# Mutating a minibinder against a Bacteroidia thioredoxin domain-containing protein

Target, a thioredoxin domain-containing protein from Bacteroidia: MKIRLQLLLFLALLLSIKLAEAQEIKTYNFNELEPIFHHQNDTTYVINFWAMWCKPCVEELPEFEDIRKDYSNQKVKVILISLDFGKNVTDRLTKFLERKDIHARVILLDDPDADSWIGKVDKNWDGALPATVIYKKDIREVFTRQISYDELAKSIDNLNKKMN

Starting minibinder: MTKEEFLRLYRFAKKVAEKEGKSAEVDKVYEEAIKNPDYTANDLQRGLSRLLINARRLSDEEKEAFLDEFQRLIEEFEGR

Backbone model:
């Protein structure tokens, strides 16, 4: 009886691990998404715009995943905003992220009226990918190009020093 | 990025640009790229991303065909 219970608990743990590995990708329009750019808490937000069809975006995804892992004990959140579209896009994103071993939070932005929201992200951004916003409260840096781990870490560390 | 990858991306961007009435923008990026020895694929990729984000004239079926073709390109670039 004790061995059977231990086996059942082990199998439940394995199932729980498998379920916890699955990320549900939520789809937002920009009005629903916009609050993530304006948090007034002590967290530094690293927000990256990307798509599966954007080669330089895909090349830099490991840098954001490494930041997420390395800053896991600090108030740093990495959010990857996908601009992918089309049939079964969330399923395709889920499989892509699994294949790439990316565990950072992914949100799908589905808002075809790009003229109305691109400038709200940054007045100097024209919508070209990749783009990264790093901010804490009212202090922000925007990169409309590929960005390295070292550049990410420097921006995060500077923001943490200024506000702590 | 190789020249072959760049040319495939340019041809693909042209298909989108023609449907969106923006073929001249893609041609300008291409002409600048072939004259600039420091050119990277990033300028063409940025122009393509702007076209796709603003793609209002593509039907859902065209978007699906576009995504299928792009998924193949992405996988090929990653495998090379």
């Amino acid at each position: 009886m004790k061995i059977r219970l231990q086996l059942l608990l082990f199998l439940a743990l394995l199932l729980s691990i498998k379920l916890a590995e699955a990320q549900e990708i939520k789809t937002y329009n920009f009005n629903e998404l916009e609050p993530i750019f304006h948090h007034q808490n002590d967290t530094t937000y690293v927000i990256n715009f990307w798509a599966m069809w954007c080669k330089p975006c895909v090349e830099e995804l490991p840098e954001f995943e490494d930041i997420r892992k390395d800053y896991s004990n600090q108030k740093v959140k990495v959010i990857l905003i996908s601009l992918d579209f089309g049939k079964n896009v969330t399923d395709r994103l889920t499989k892509f992220l699994e294949r790439k071993d990316i565990h950072a939070r992914v949100i799908l932005l589905d808002d075809p009226d790009a003229d109305s929201w691109i400038g709200k992200v940054d007045k100097n951004w024209d919508g070209a990918l990749p783009a990264t916003v790093i901010y804490k409260k009212d202090i922000r840096e925007v990169f409309t190009r590929q960005i390295s781990y070292d550049e990410l870490a420097k921006s995060i560390d500077n923001l943490n020093k200024k506000m702590n | 990025m190789t020249k072959e990858e760049f040319l495939r991306l340019y041809r693909f961007a042209k298909k989108v640009a023609e449907k969106e009435g923006k073929s001249a923008e893609v041609d300008k990026v291409y002409e600048e790229a072939i004259k600039n020895p420091d050119y990277t694929a990033n300028d063409l990729q940025r122009g393509l991303s702007r076209l796709l984000i603003n793609a209002r004239r593509l039907s859902d079926e065209e978007k699906e065909a576009f995504l299928d073709e792009f998924q193949r390109l992405i996988e090929e670039f990653e495998g090379r």

Nothing here was measured experimentally; all structures and binding outcomes were computational predictions.

## Design 1: p.Ser49Val

With p.Ser49Val in helix 3, the binder was predicted to bind worse than the starting sequence, which remained the reference. Ser49 had rested against target Trp53 and Leu129 and hydrogen-bonded to the Leu129 backbone. Valine lacks a hydroxyl, a plausible reason for the loss, although the variant could not be placed reliably on the target.

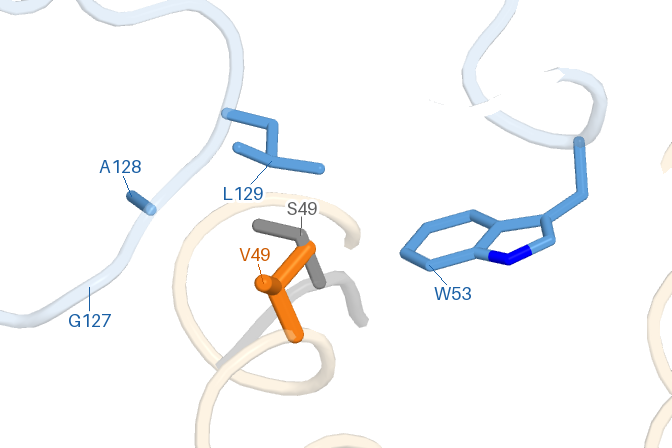
p.Ser49Val near target Trp53 and Leu129, with the old side chain gray, the new one orange and target residues blue. Only one of the repeated predictions is pictured each time, with dashes for its possible hydrogen bonds; some don't hold up in repeat predictions, and the text doesn't count them.

## Design 2: p.Leu48Phe and p.Leu67Ile

The pair p.Leu48Phe and p.Leu67Ile was predicted to bind better and became the reference. Position 48 in helix 3 had no consistent target contact with either side chain. In helix 4, Ile67 lay against target Trp53 and Phe85 as leucine had, while binder Asp60 gained contact with Phe85. Isoleucine may have fitted this aromatic patch better, but neither mutation was tested alone.

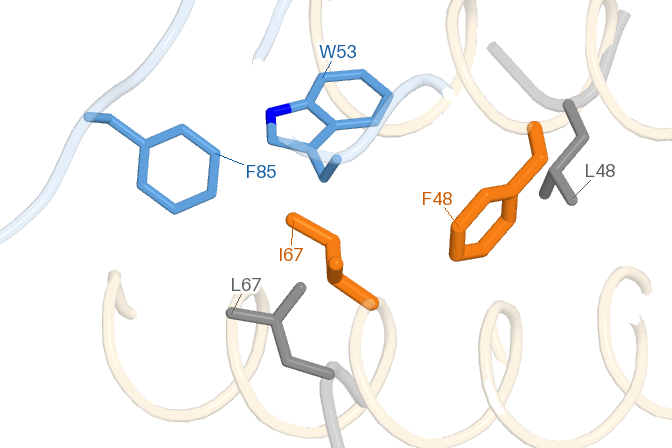
p.Leu67Ile and p.Leu48Phe with target Trp53 and Phe85, the old binder overlaid on the new pose.

## Design 3: p.Asn54Leu

Introducing p.Asn54Leu in helix 3 gave a design predicted to bind better, and the mutation was kept. Asparagine had only grazed target Ala114, Asp115, Ile118 and Asp126, whereas leucine settled against the first three. A nonpolar side chain probably suited the alanine and isoleucine there. Binder Arg46 also gained packing with target Leu129 and hydrogen bonds to the backbones of Leu129 and Pro130.

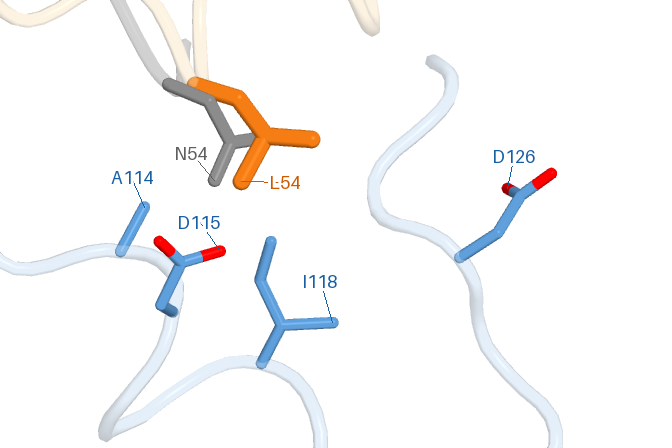
p.Asn54Leu beside target Ala114, Asp115, Ile118 and Asp126.

## Design 4: p.Phe6Lys and p.Gln45Ser

Carrying p.Phe6Lys and p.Gln45Ser, the binder was predicted to bind better and replaced the reference. Position 6 in helix 1 stayed out of the interface. In helix 3, Ser45 retained glutamine's contact with target Pro56, while binder Asn42 newly reached Pro56 and binder Ile74 met target Lys55. The smaller serine may have allowed a closer approach, though its share of the gain was unknown.

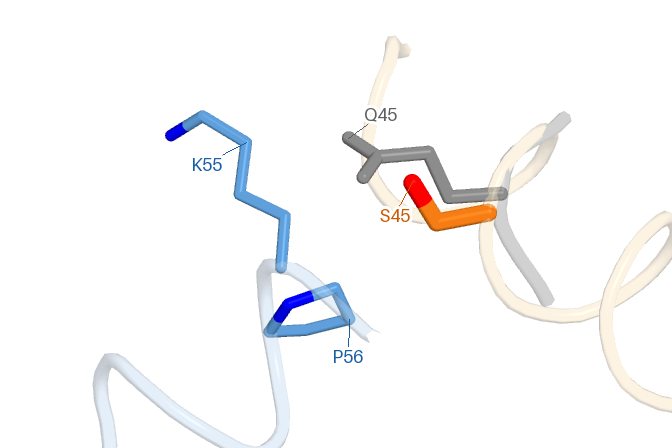
p.Gln45Ser beside target Lys55 and Pro56.

## Design 5: p.Phe77Ile

The p.Phe77Ile variant was predicted to bind far worse and was discarded. Phe77, in helix 4, had made no lasting target contact, yet no trustworthy binding arrangement emerged after its replacement. The contacts did not explain this result.

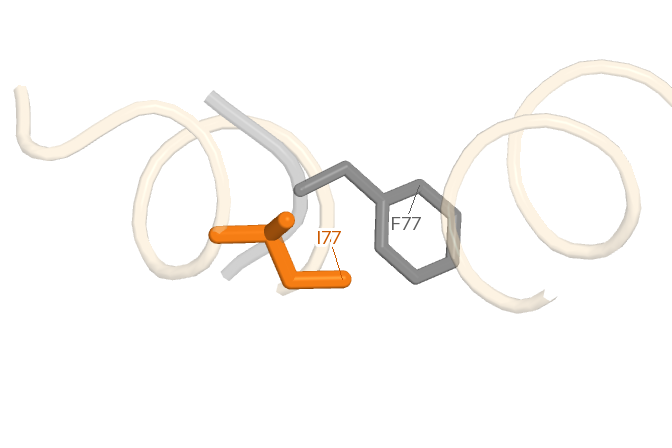
p.Phe77Ile overlaid on the earlier design's pose, with no target residue near enough to draw.

## Design 6: p.Phe12Val and p.Arg56Lys

Together, p.Phe12Val and p.Arg56Lys yielded a design predicted to bind better, so both were carried forward. Neither residue at position 12 in helix 1 engaged the target. In the binder's loop, Arg56 had formed salt bridges with target Asp113 and Asp115; lysine kept only the one to Asp115. Losing a salt bridge offered no obvious explanation for the gain, and either mutation could have been responsible.

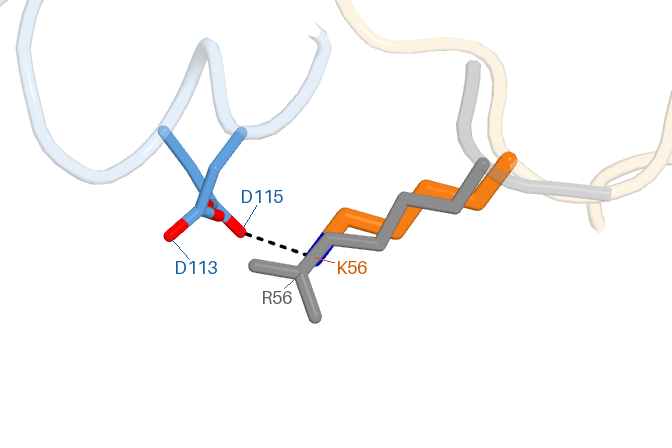
p.Arg56Lys with target Asp113 and Asp115.

## Design 7: p.Val29Met and p.Ile74Val

The binder with p.Val29Met and p.Ile74Val was predicted to bind about as well as the reference, which stayed in place. Position 29 in helix 2 remained outside the interface. In helix 4, the shorter Val74 still touched target Lys55, suggesting that this contact did not need isoleucine's extra carbon.

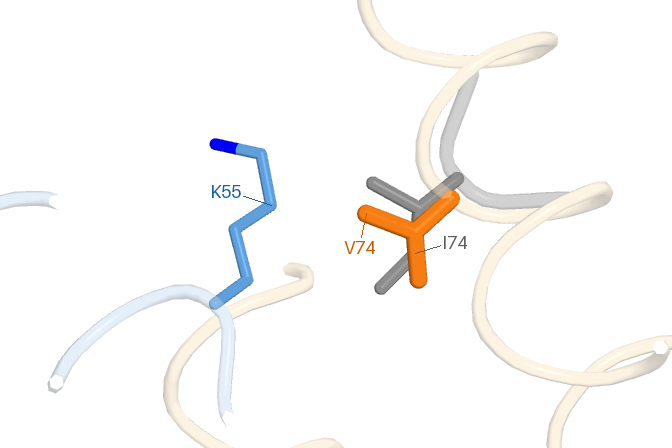
p.Ile74Val next to target Lys55.

## Design 8: p.Val29Met

On its own, p.Val29Met left predicted binding essentially unchanged and was not retained. Neither valine nor methionine contacted the target consistently. This made it unlikely that the previous pair had concealed a gain cancelled by a loss.

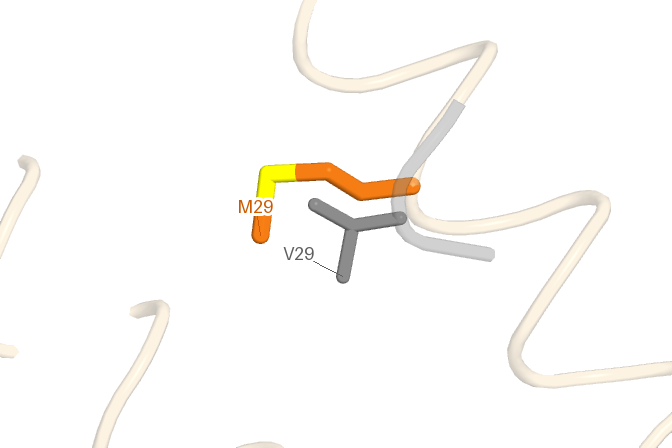
p.Val29Met, with no target residue close enough to show.

## Design 9: p.Ser49Val and p.Ile67Lys

Combining p.Ser49Val with p.Ile67Lys produced a design predicted to bind far worse, and both were dropped. Val49 touched target Trp53, Cys54 and Leu129 but lacked serine's hydrogen bond. Lys67 still lay against target Trp53 and Phe85, while bringing a positive charge close to target Arg92.

Elsewhere, contacts were exchanged: binder Phe48 reached target Trp53, for example, but binder Arg46 lost its bond to the backbone of target Pro130. Both the missing hydroxyl and charge repulsion may have contributed.

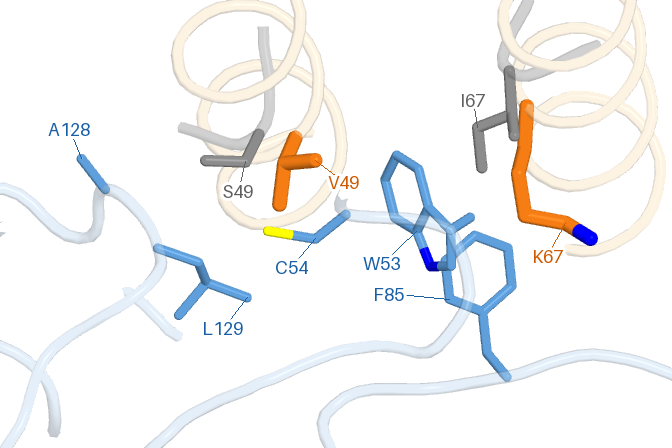
p.Ser49Val and p.Ile67Lys among target Trp53, Cys54, Phe85 and Leu129.

## Design 10: p.Phe77Ile

Applied to the current reference, p.Phe77Ile was predicted to bind about equally well and was not adopted. Position 77 had no stable target contact before or after. The large loss in design 5 had preceded p.Phe12Val and p.Arg56Lys, so the difference may have reflected sequence context or uncertainty in the predictions.

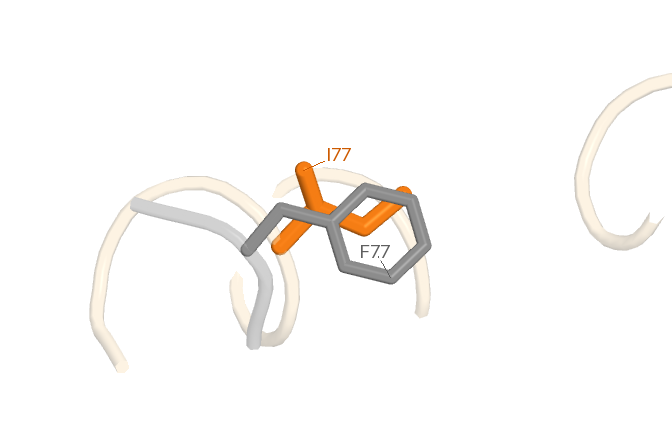
p.Phe77Ile, with no target residue within drawing distance.

## Design 11: p.Arg50His and p.Ile53Gln

With p.Arg50His and p.Ile53Gln, both in helix 3, the design was predicted to bind worse and was set aside. His50 preserved the hydrogen bond to the backbone of target Asp126 but lost contact with Gly127. Binder Gln53 still touched target Leu83 and bonded to the Gly127 backbone, but gave up isoleucine's packing against Leu129.

Binder Arg46 and Leu54 also lost packing with target Leu129 and Ile118, respectively. The new polar bond apparently did not compensate for the weakened hydrophobic contacts, although the two mutations' effects were not separated.

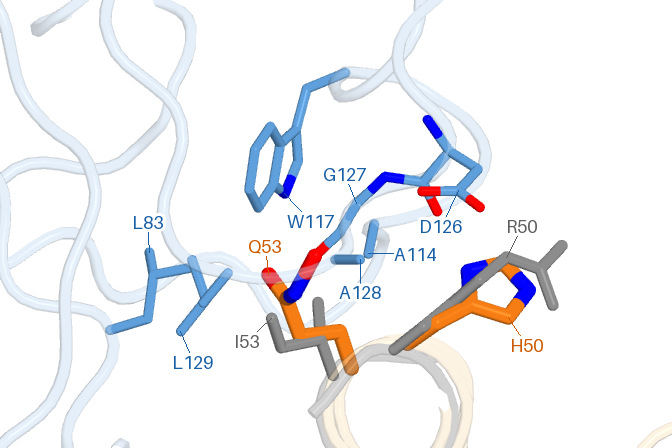
p.Ile53Gln and p.Arg50His near target Leu83, Asp126, Gly127 and Leu129.

## Design 12: p.Ser49Val and p.Arg50Met

The combination of p.Ser49Val and p.Arg50Met was predicted to bind far worse, leaving the reference unchanged. Both new side chains kept their predecessors' packing partners, but the hydrogen bonds to the backbones of target Leu129 and Asp126 disappeared. Binder Arg46 also slipped off target Ala128, and binder Leu54 off target Ala114 and Asp115. Packing alone seemed insufficient along this target loop, whose backbone offered polar groups to pair with.

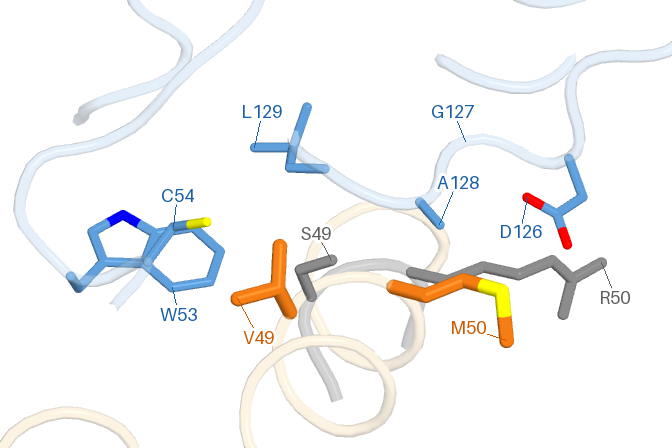
p.Arg50Met and p.Ser49Val with target Trp53, Cys54 and the stretch from Asp126 to Leu129.

## Design 13: p.Leu54His and p.Glu78Thr

Predicted binding hardly changed with p.Leu54His and p.Glu78Thr, and neither was kept. His54 remained against target Ile118 and traded leucine's other packing for hydrogen bonds to target Asp115 and the Asp126 backbone. In helix 4, Thr78 touched target Lys55 without glutamate's salt bridge. Either both changes were tolerated or their effects offset each other.

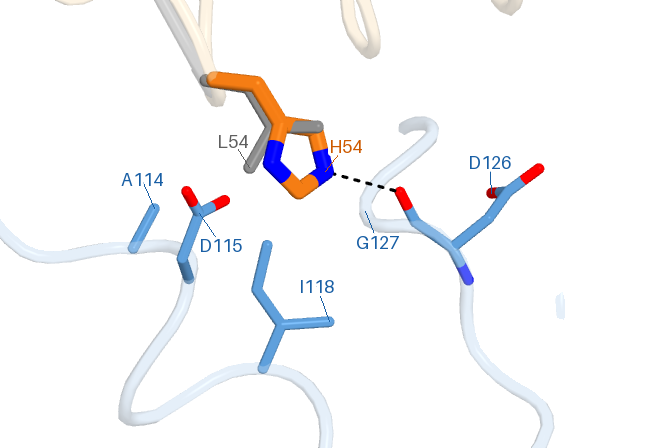
p.Leu54His near target Ala114, Asp115, Ile118 and Asp126.

## Design 14: p.Gln71Ile and p.Glu78Ala

A design bearing p.Gln71Ile and p.Glu78Ala in helix 4 was predicted to bind much like the reference, which was retained. Ile71 leaned on target Trp53, replacing glutamine's hydrogen bond to that residue's backbone. Ala78 lost the salt bridge with target Lys55, and binder Asp60 gained contact with target Gly86. Together with design 13, this suggested that the bridge was dispensable.

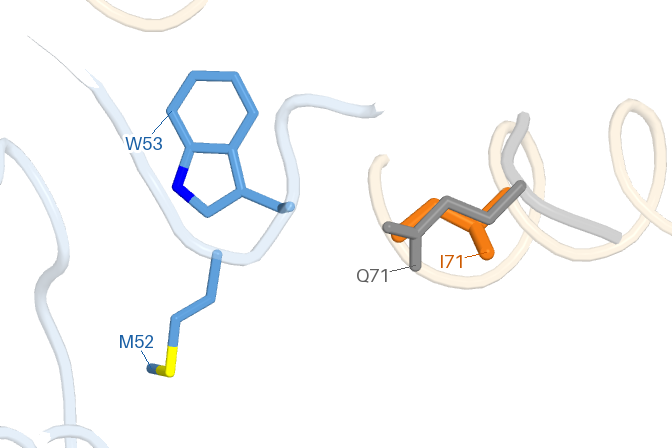
p.Gln71Ile beside target Met52 and Trp53.

## Design 15: p.Leu54Asp and p.Lys63Asn

After p.Leu54Asp and p.Lys63Asn, the binder was predicted to bind far worse and was not taken forward. Of leucine's target partners, Asp54 kept only Ala114. Asn63 in helix 4 stayed against target Phe85 and added a hydrogen bond to its backbone.

The binder shifted on the target: its Arg50 replaced its Lys56 as the salt-bridge partner of target Asp115, and its Gln71 lost the bond to target Trp53. A carboxylate was probably unwelcome between acidic Asp115 and hydrophobic Ile118 of the target, though p.Lys63Asn could also have contributed.

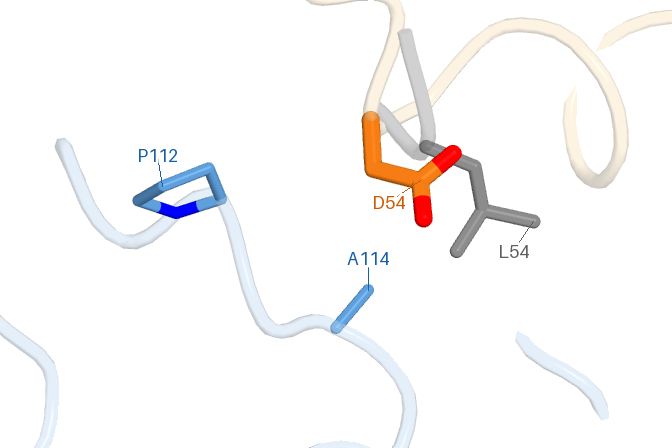
p.Leu54Asp with target Pro112 and Ala114, the old binder superimposed on the new pose.

## Design 16: p.Lys56Arg and p.Ile74Leu

The variant with p.Lys56Arg and p.Ile74Leu was predicted to bind neither better nor worse, so the reference stood. Arg56 maintained the salt bridge to target Asp115, and Leu74 the contact with target Lys55. These conservative exchanges preserved charge and hydrophobicity. Added packing of binder Asp60 and Glu78 against target Gly86 and Lys55, respectively, brought no evident benefit.

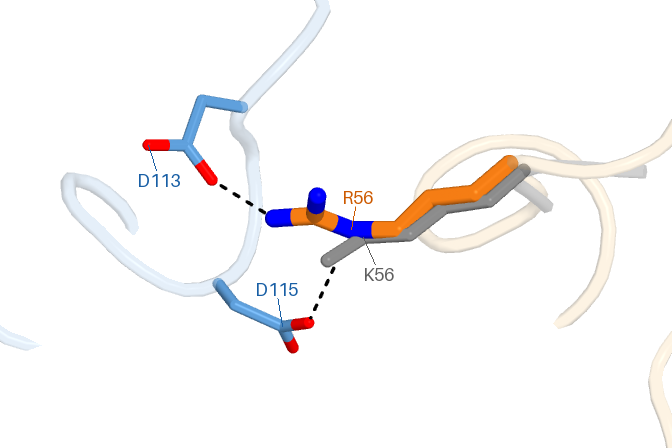
p.Lys56Arg with target Asp113 and Asp115.

## The resulting binder

Design 6 was the best overall and was predicted to bind far better than the start, with a confidently modelled interface. It carried p.Phe6Lys, p.Phe12Val, p.Gln45Ser, p.Leu48Phe, p.Asn54Leu, p.Arg56Lys and p.Leu67Ile.

Final sequence: MTKEEKLRLYRVAKKVAEKEGKSAEVDKVYEEAIKNPDYTANDLSRGFSRLLILAKRLSDEEKEAFIDEFQRLIEEFEGR

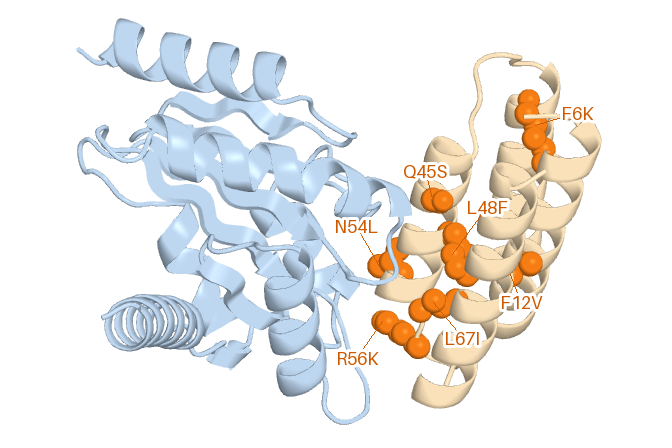
The final complex, with the target pale blue, the binder pale orange and side chains differing from the start as orange spheres.

## What this target wanted from a binder

In binder helix 3, the predictions favored hydrogen-bonding side chains facing the target backbone from Asp126 to Pro130, supplied by Arg46, Ser49 and Arg50. Beside them they favored nonpolar residues: Ile53 against target Leu83 and Leu129, and Leu54 against target Ala114 and Ile118. Only p.Asn54Leu improved predicted binding as an isolated mutation.

Beyond that helix, the favored design placed hydrophobic Ile67 on target Trp53 and Phe85, and a positive residue at position 56 opposite target Asp115. A small serine at binder position 45 accompanied a gain, while positions 71, 74 and 78 appeared tolerant.

The predictions argued against nonpolar replacements at binder positions 49 and 50, a polar residue at 53, a negative charge at 54 and a positive charge at 67. Except at position 49, these cautions rested only on paired mutations.